Review of a minibinder against a Limimaricola exonuclease domain-containing protein

The binder covers an acidic pocket on the target, an exonuclease domain-containing protein from Limimaricola, together with a neighbouring patch of aromatic and leucine side chains and a helix whose face mixes nonpolar and acidic residues.

Target sequence: MTNDYTNDLVFLDFEASSLAPDSWPVEIGLSWLTDTGEIESHARLIRRHPNWSMEAWSTQSEDLHSISYQVLETEGVEAANAAKWFLSNTRGRRIGSDAPEFEMKWLRRLLETSFDASAVDREIARVQDFYALIEPMLSEQSLDTFFERLARLPAPHRAGPDSSRYAKALKAAFDRR

The starting binder has 63 residues in four helices: SKHVLYYAKRFAKKLPPELREEMLRFASENAAKIAKFGRIVVDEANVSPKVKEVLREMVKHVR

This is the structural model for those sequences.
């Protein structure tokens, strides 16, 4: 009998230009556990939008994620395309974040390049702490399995692999059910 | 960022009892920043040296 992994969760992660209040998104990652147990992991580098200040670019953050500004300019997608991609891949699903206040801020920066304030407010309100989303789905034992697995998965500070860690940990927790 | 507190509670056991509240308070006040910026936040922390050492170990598992 095949395990049923049915869930509606998408794990969202950003890499950002800095710790600063006016920081902006550099990379967006979306990962999820499919109902058949596969891990989907997808990411987009985001070209700097003209409204986003280079004063909010820090070398400390660049040292963390290893994405140079030149790579963003040459390989990044337009903010509008990243915004559409986000909406398409998250429609009808719950969105988990390791730090909602940061993901909400960077998601706002991304979406406001293409959408009005009311639409942006509606979308960023969808972002929740992933712990609050997984906790009611799991026993205490399965939740311990989640965090034990998460602790062993590498976090290279890139939005795709970083977000996929949560989906992989969720699979391990479900396998313990 | 609640997962940061999950790990902080477990790593605090590596500290003498008198330092555990310092670690837990720092983690609680900075959980979101730790989740996103890990070692940058800890390296700049104004906490006792033993607390900083355990926080540095902890952030390897958070992110």
């Amino acid at each position: 009998m095949t395990n049923d992994y049915t869930n509606d969760l998408v794990f969202l992660d950003f890499e950002a230009s800095s710790l600063a209040p006016d920081s902006w998104p550099v990379e967006i990652g979306l990962s999820w556990l499919t109902d058949t147990g596969e891990i989907e992991s997808h990411a987009r580098l985001i070209r700097r939008h003209p409204n986003w200040s280079m004063e909010a670019w820090s070398t400390q953050s660049e040292d963390l994620h290893s994405i140079s500004y030149q790579v963003l300019e040459t390989e990044g997608v337009e903010a509008a395309n990243a915004a559409k991609w986000f909406l398409s891949n998250t429609r009808g699903r719950r969105i988990g974040s390791d730090a909602p206040e940061f993901e909400m801020k960077w998601l706002r920066r991304l979406l406001e390049t293409s959408f009005d304030a009311s639409a942006v407010d509606r979308e960023i309100a969808r972002v929740q702490d992933f712990y609050a989303l997984i906790e009611p789905m799991l026993s205490e034992q399965s939740l311990d399995t989640f965090f034990e697995r998460l602790a062993r998965l590498p976090a290279p500070h890139r939005a795709g692999p970083d977000s996929s860690r949560y989906a992989k940990a969720l699979k391990a927790a479900f396998d313990r059910r | 960022s609640k997962h940061v507190l999950y790990y902080a509670k477990r790593f605090a056991k590596k500290l003498p009892p008198e330092l555990r509240e310092e670690m837990l308070r720092f983690a609680s006040e900075n959980a979101a920043k730790i989740a996103k910026f890990g070692r940058i936040v800890v390296d700049e922390a104004n906490v006792s040296p033993k607390v900083k050492e355990v926080l540095r170990e902890m952030v390897k598992h958070v992110r």

The structures here are computed, and each verdict rests on a prediction for the interface, with no affinity measured. Every design is made from, and compared with, the template, meaning the best design so far.

Design 1. K36W, F37V and H61Q together give a far poorer predicted binder. In the template, binder K36 forms salt bridges with target D13, D98 and E103, F37 rests against target S18, L19, F102 and W106, and H61 hydrogen-bonds to target A151 and R165. The variant cannot be placed reliably on the target, so its contacts are unknown and no single replacement can be blamed.

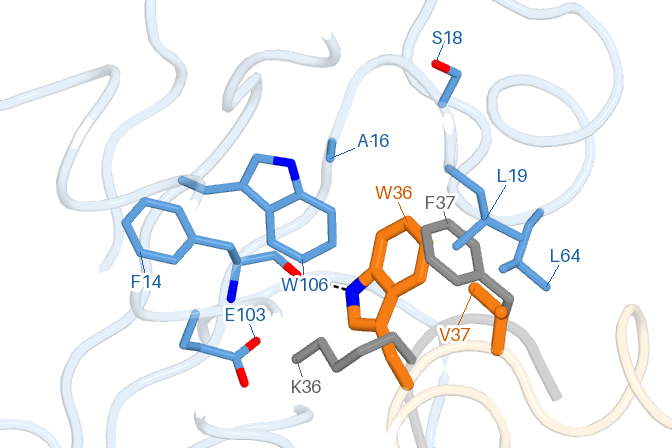
K36W and F37V, with old side chains in gray, new ones in orange, and target residues including L19, E103 and W106 in blue. Only one of the repeated predictions is pictured each time, with dashes for its possible hydrogen bonds; a bond that most other predictions lack is treated as absent in the text.

Design 2. Y6W, K36F and R39H are predicted to weaken binding greatly. Binder F36 still reaches target E103 and W106 but cannot form the lysine's salt bridges, plausibly leaving the acidic pocket without a countercharge. W6 lies against target D144 and F147 without the tyrosine's hydrogen bond, and position 39 stays marginal. Binder F37, I40 and V62 also lose contacts.

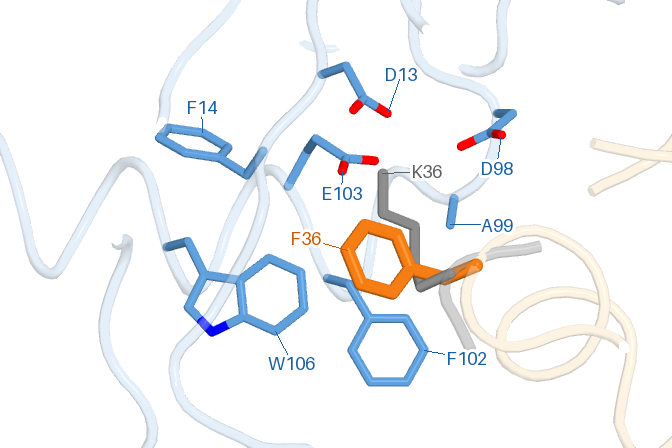
K36F among target D13, D98, E103 and W106.

Design 3. H3F with Y6W makes a far better predicted binder, which becomes the template. Position 3 keeps target F147 and trades D98 and F130 for L150 and A151. Binder W6 retains the hydrogen bond to target D144 and extends its packing from F147 to E148 and A151. Fuller nonpolar coverage of this target helix probably explains the gain, though the two replacements cannot be credited separately.

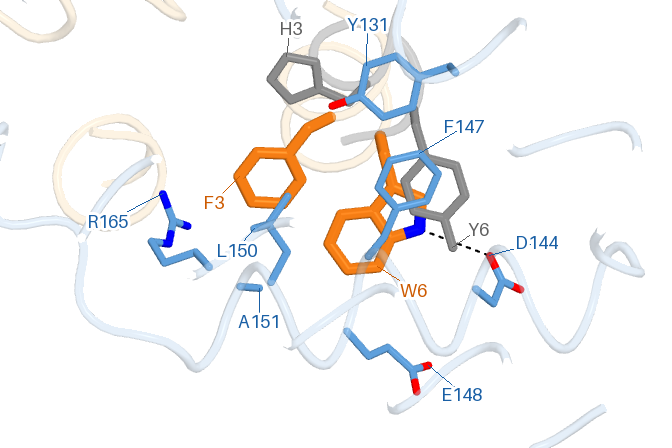
H3F and Y6W beside target D144, F147, L150 and A151.

Design 4. K2R, R10K and A35Q are predicted to be tolerated, with no real gain, so the template stays. Binder R2 keeps the lysine's salt bridge to target E135. Q35 adds packing against target D98 and a hydrogen bond to Y166, while K10 gives up a faint contact with target E148. An added hydrogen bond need not help, since both partners must shed water to form it.

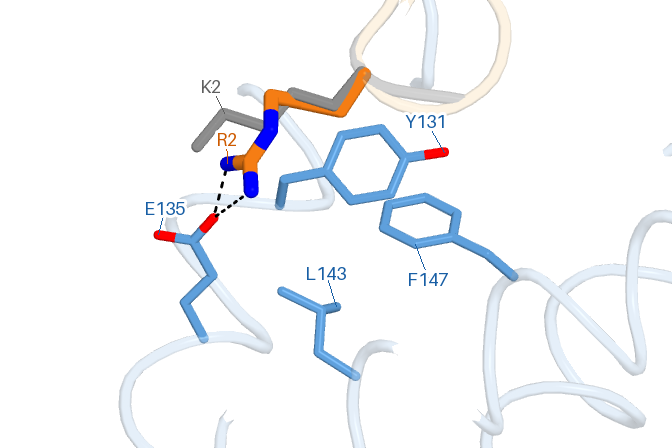
K2R near target Y131, E135 and F147.

Design 5. The combination of F3N, R10K and A32P is predicted to be very damaging. Binder N3 touches only target L150, giving up F147 and A151, and binder K2 loses its salt bridge to target E135. P32 keeps the alanine's contacts, though proline may strain its helix. Since R10K is tolerated in design 4, the lost ring and the proline are the likelier causes.

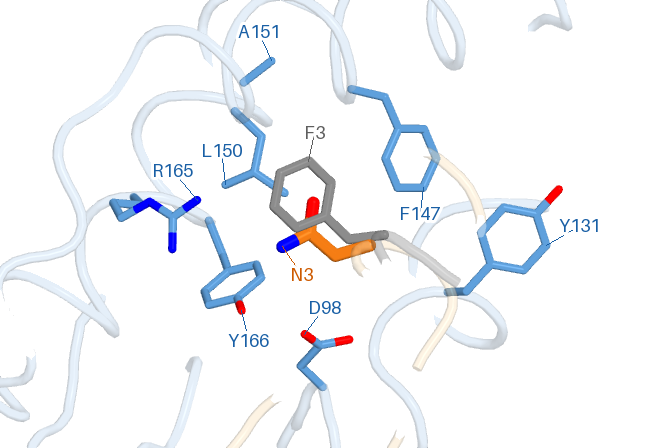
F3N facing target F147, L150 and A151.

Design 6. With F3Y, Y7W and R39F, predicted binding weakens sharply. Binder Y3 keeps target F147 and L150 but loses A151, while W7 and F39 retain their predecessors' target partners, A151 and L64. Binder S1 also comes away from target D98. The added hydroxyl may fit poorly at position 3, although the other two replacements could contribute.

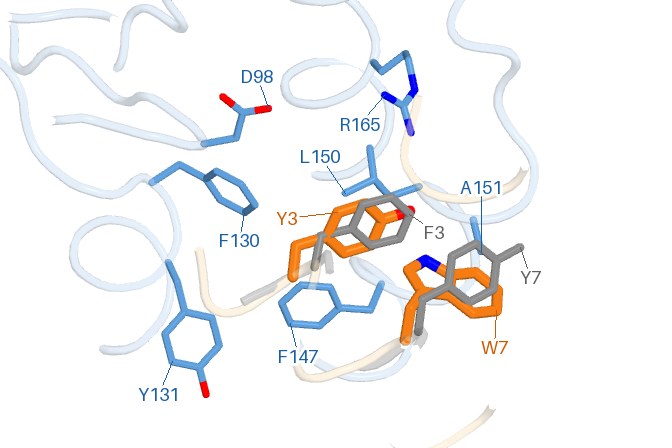
F3Y and Y7W with target F147, L150 and A151.

Design 7. K2R and A35Q leave predicted binding about level and are not adopted. Binder R2 preserves the contacts with target Y131 and E135, though not F147, and Q35 again hydrogen-bonds to target Y166. The match with design 4 suggests that R10K is not masking a benefit there.

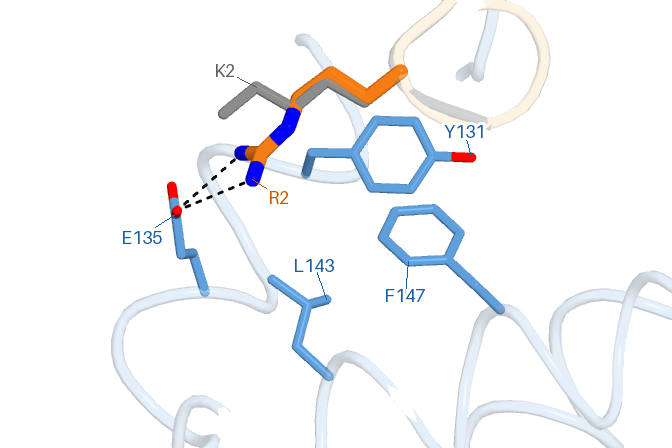
K2R alongside target Y131 and E135.

Design 8. K2R, S28K and A35Q yield neither a better nor a poorer predicted binder, and the template stands. Binder R2 and Q35 make the same contacts as in design 4. Position 28 has no lasting contact with the target as serine or lysine, which probably explains its indifference to the added charge.

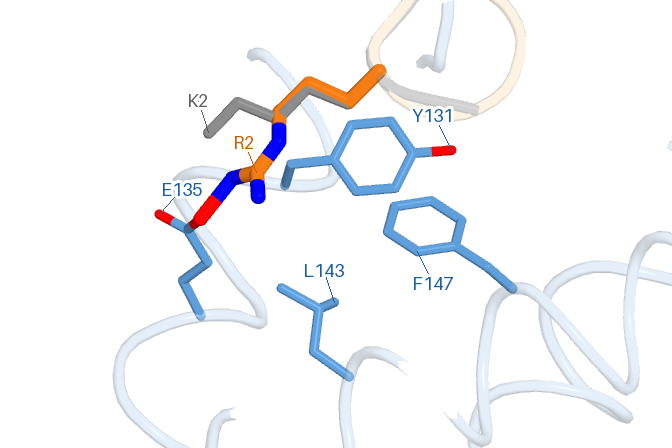
K2R with target Y131, E135, L143 and F147.

Design 9. Pairing K2R with R10K is predicted to be neutral, so neither is kept. Arginine reproduces the lysine's contacts with target Y131, E135 and F147, and binder position 10 loses only a glancing touch on target E148. Either basic residue seems to serve at both positions in this template.

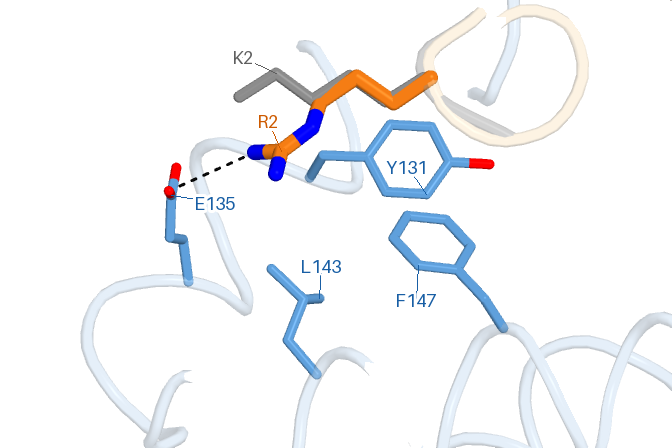
K2R next to target E135 and F147.

Design 10. W6R and A31G produce a poorer predicted binder. Binder R6 gains a salt bridge to target D144 and a hydrogen bond to Y131, but no longer covers E148 and A151. Those polar contacts may not repay the loss of the broad indole ring. Position 31 makes no stable target contact, yet glycine there could loosen the binder's second helix.

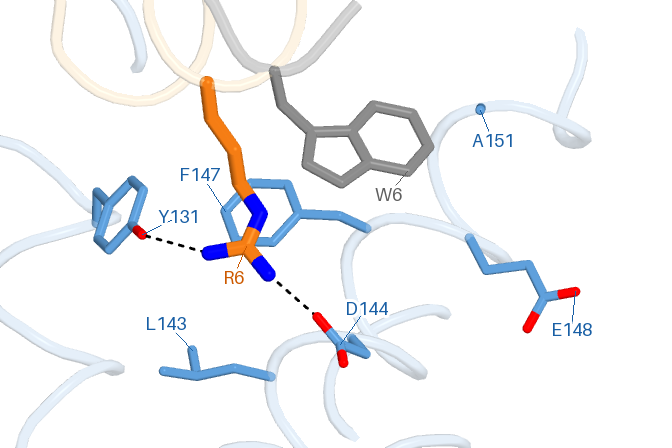
W6R among target Y131, D144, F147 and E148.

Design 11. A35P plus R63K is predicted to weaken binding. Binder R63 forms salt bridges with target D13, E15 and D162; lysine keeps the first two but merely touches D162. Arginine's wider charged group may span these acids better. P35 rests against target D98 but may distort the helix beside binder K36, which loses its hydrogen bond to the backbone of target F14.

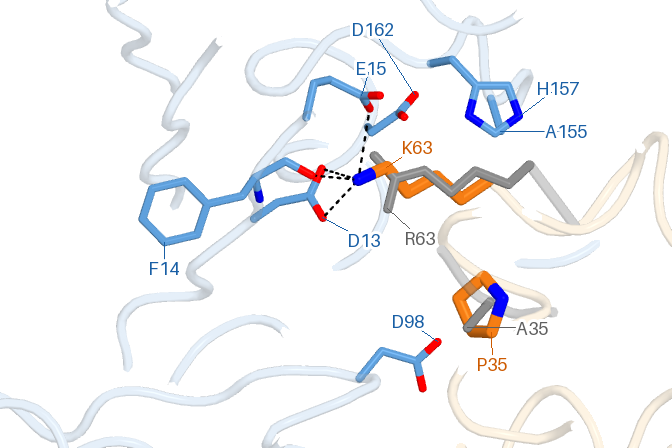
R63K and A35P with target D13, E15, D98 and D162.

Design 12. K36Q and E44R are predicted to be damaging. Binder Q36 keeps the hydrogen bond to target F14 and the packing against F102 and W106, but the salt bridges to D13 and E103 give way to a hydrogen bond with E103. R44 gains a hydrogen bond to target Q60. The missing charge at position 36 is the likelier cause.

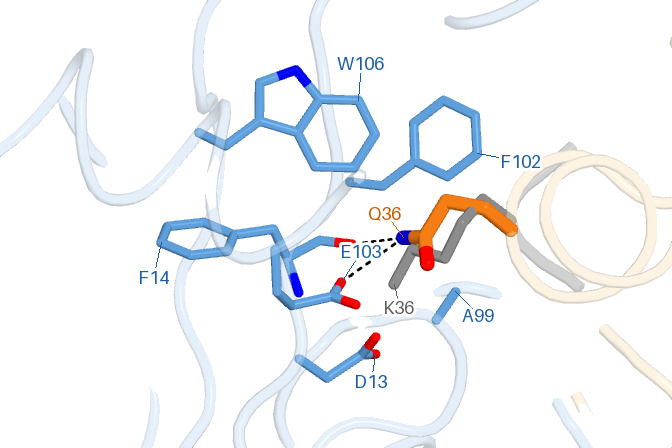
K36Q surrounded by target D13, F14, E103 and W106.

Design 13. R39E and V41I are predicted to be tolerated, without displacing the template. Binder E39 lies against target L64 as arginine does, and position 41 loses only a slight contact with target L19. Tolerance of a reversed charge suggests that this template does not depend on a cation at position 39.

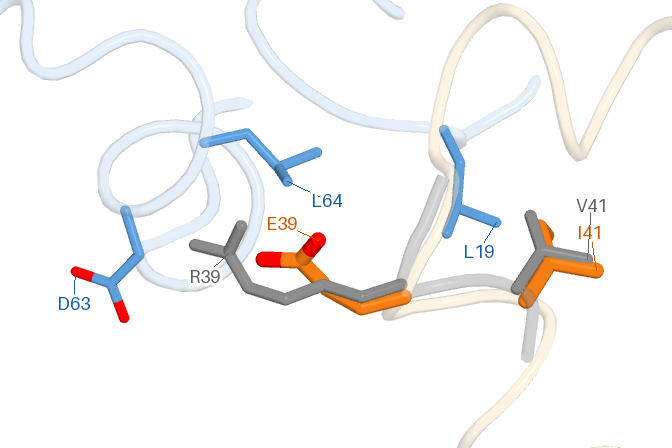
R39E and V41I near target L19, D63 and L64.

Design 14. K2R, Y7L and A35Q are predicted to strengthen binding, and all three enter the template. Design 7 differs only in lacking Y7L, so the leucine makes the difference in this background. Its own contacts do not explain why: L7 only grazes target A151, against which tyrosine packs. The effect may be indirect, as binder R10 gains a salt bridge to target D144 and binder H61 a hydrogen bond to the backbone of target A151. R2 keeps target E135 and adds a backbone hydrogen bond to D98, while Q35 reaches target Y166.

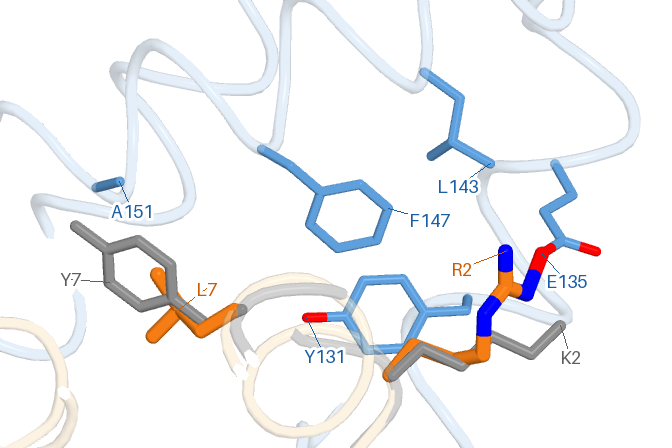
K2R and Y7L with target Y131, E135, F147 and A151.

Design 15. K36L with F37A is a much poorer predicted binder. Binder L36 keeps the packing against target A99, F102 and W106 but loses the polar links to D13, E103 and F14. A37 retains only target L19, leaving S18, F102 and W106. Both the lost charge and the lost ring probably matter.

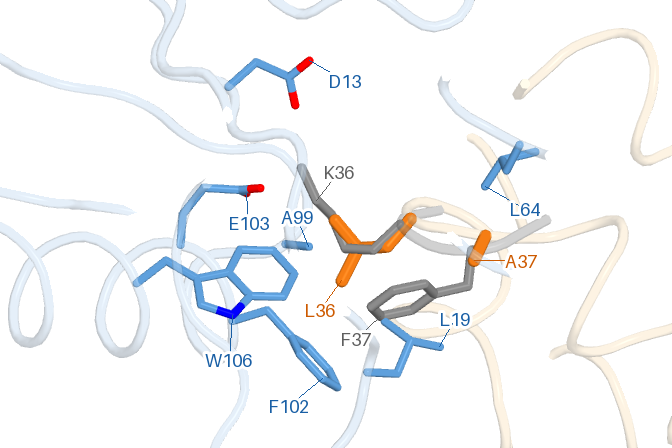
K36L and F37A among target D13, L19, F102, E103 and W106.

Design 16. Predicted binding weakens with W6Y and R39A. Binder Y6 touches target F147 but lacks the tryptophan's hydrogen bond to D144 and its contact with E148. A39 gives up target L64 and a hydrogen bond to the D63 backbone. The result fits a preference for tryptophan at position 6, though shortening position 39 may share the cost.

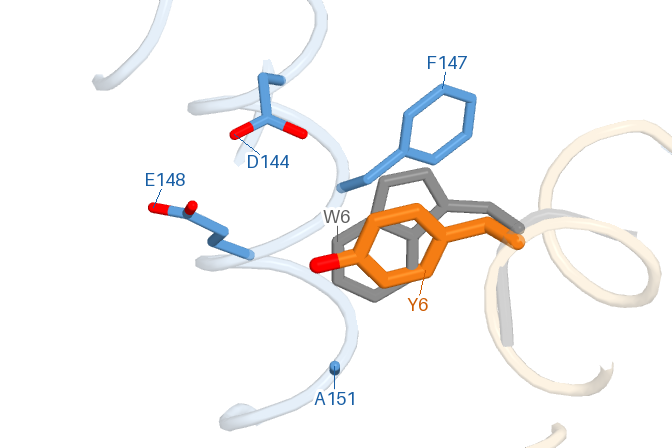
W6Y against target D144, F147 and E148.

Design 17. S1H, W6I and F37M are predicted to be severely damaging. Binder I6 keeps only target F147, and binder R10 loses its salt bridge to target D144. M37 moves off target F102 and W106 toward A16, S61 and L64, while H1 holds target D98 only through the backbone. Removing two aromatic anchors is a plausible explanation.

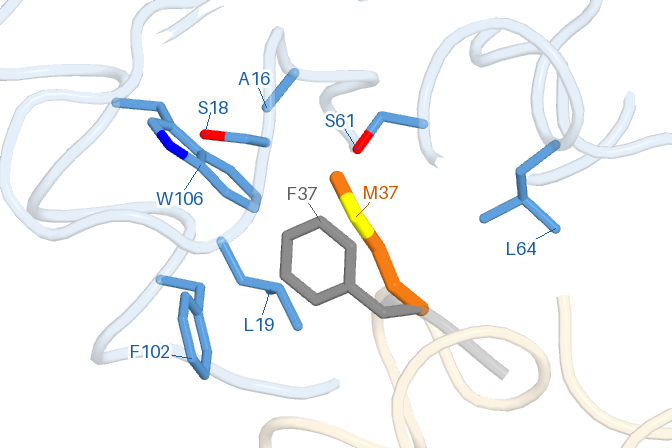
F37M with target L19, S61, L64, F102 and W106.

Design 18. Q35M, K36S and R63N make a poorer predicted binder. Binder S36 touches only target F102, N63 offers hydrogen bonds to target D13 and R165 in place of arginine's salt bridges, and M35 loses the bond to target Y166. Neither position 36 nor 63 now brings a charge to the acidic pocket, which probably accounts for the decline.

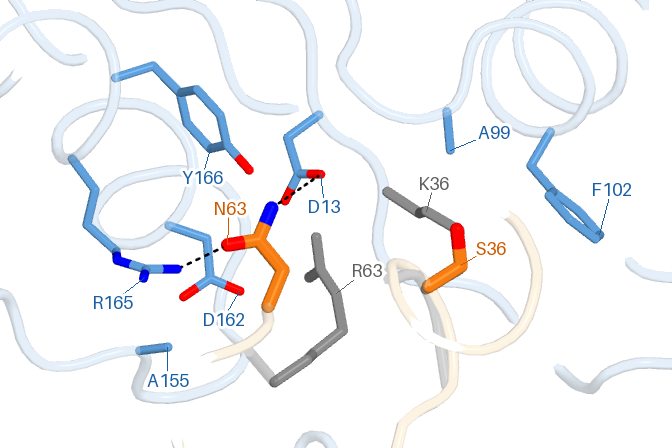
R63N and K36S near target D13, F102, D162 and R165.

Design 19. R2L, K36L and R39F are predicted to weaken binding greatly. Both leucines preserve the earlier packing, but L2 loses the salt bridge to target E135, and L36 those to target D13 and E103. Binder F39 disengages from target D63 and L64. Nonpolar contact alone appears unable to replace these charged side chains as a group.

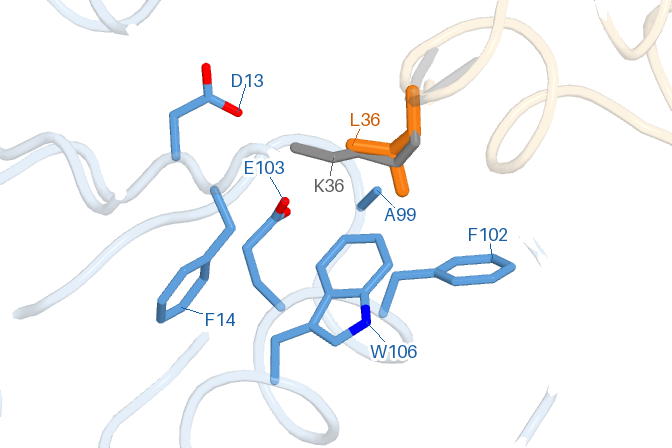
K36L amid target D13, F102, E103 and W106.

The best design overall is design 14, a far better predicted binder than the start. It carries H3F and Y6W from design 3, plus K2R, Y7L and A35Q.

Final sequence: SRFVLWLAKRFAKKLPPELREEMLRFASENAAKIQKFGRIVVDEANVSPKVKEVLREMVKHVR

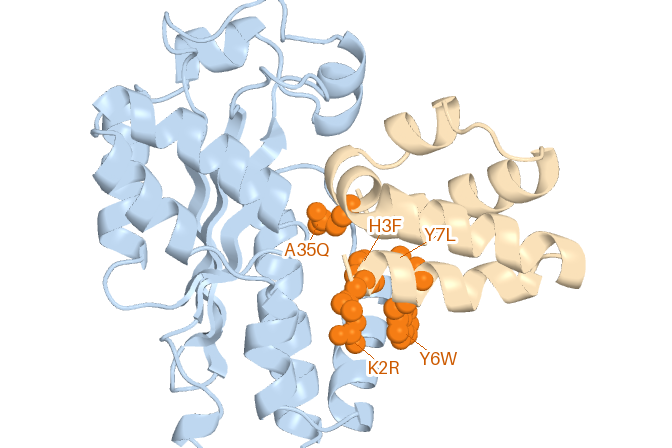
The final complex, with the target in pale blue, the binder in pale orange, and side chains that differ from the start as orange spheres.

At the target's acidic pocket, the predictions favor long, positively charged side chains: binder K36 against target D13 and E103, and binder R63 against target D13, E15 and D162. Every design replacing either is a poorer predicted binder, especially those with a nonpolar residue at 36, although each also carries other replacements.

Around the pocket, they favor aromatic packing. Binder F3 covers target F147, L150 and A151; binder W6 lies on target F147 and E148 while hydrogen-bonding to D144; and binder F37 meets target L19, F102 and W106. At binder position 7, leucine is preferred to tyrosine, at least alongside R2 and Q35.

The predictions leave room for lysine or arginine at binder position 2, opposite target E135, and for some variation at positions 10, 28, 35, 39 and 41. They argue against removing the charge at 36 or 63, placing polar residues at 3, or giving up the tryptophan at 6 or the ring at 37, and, less certainly, against proline or glycine in the second helix.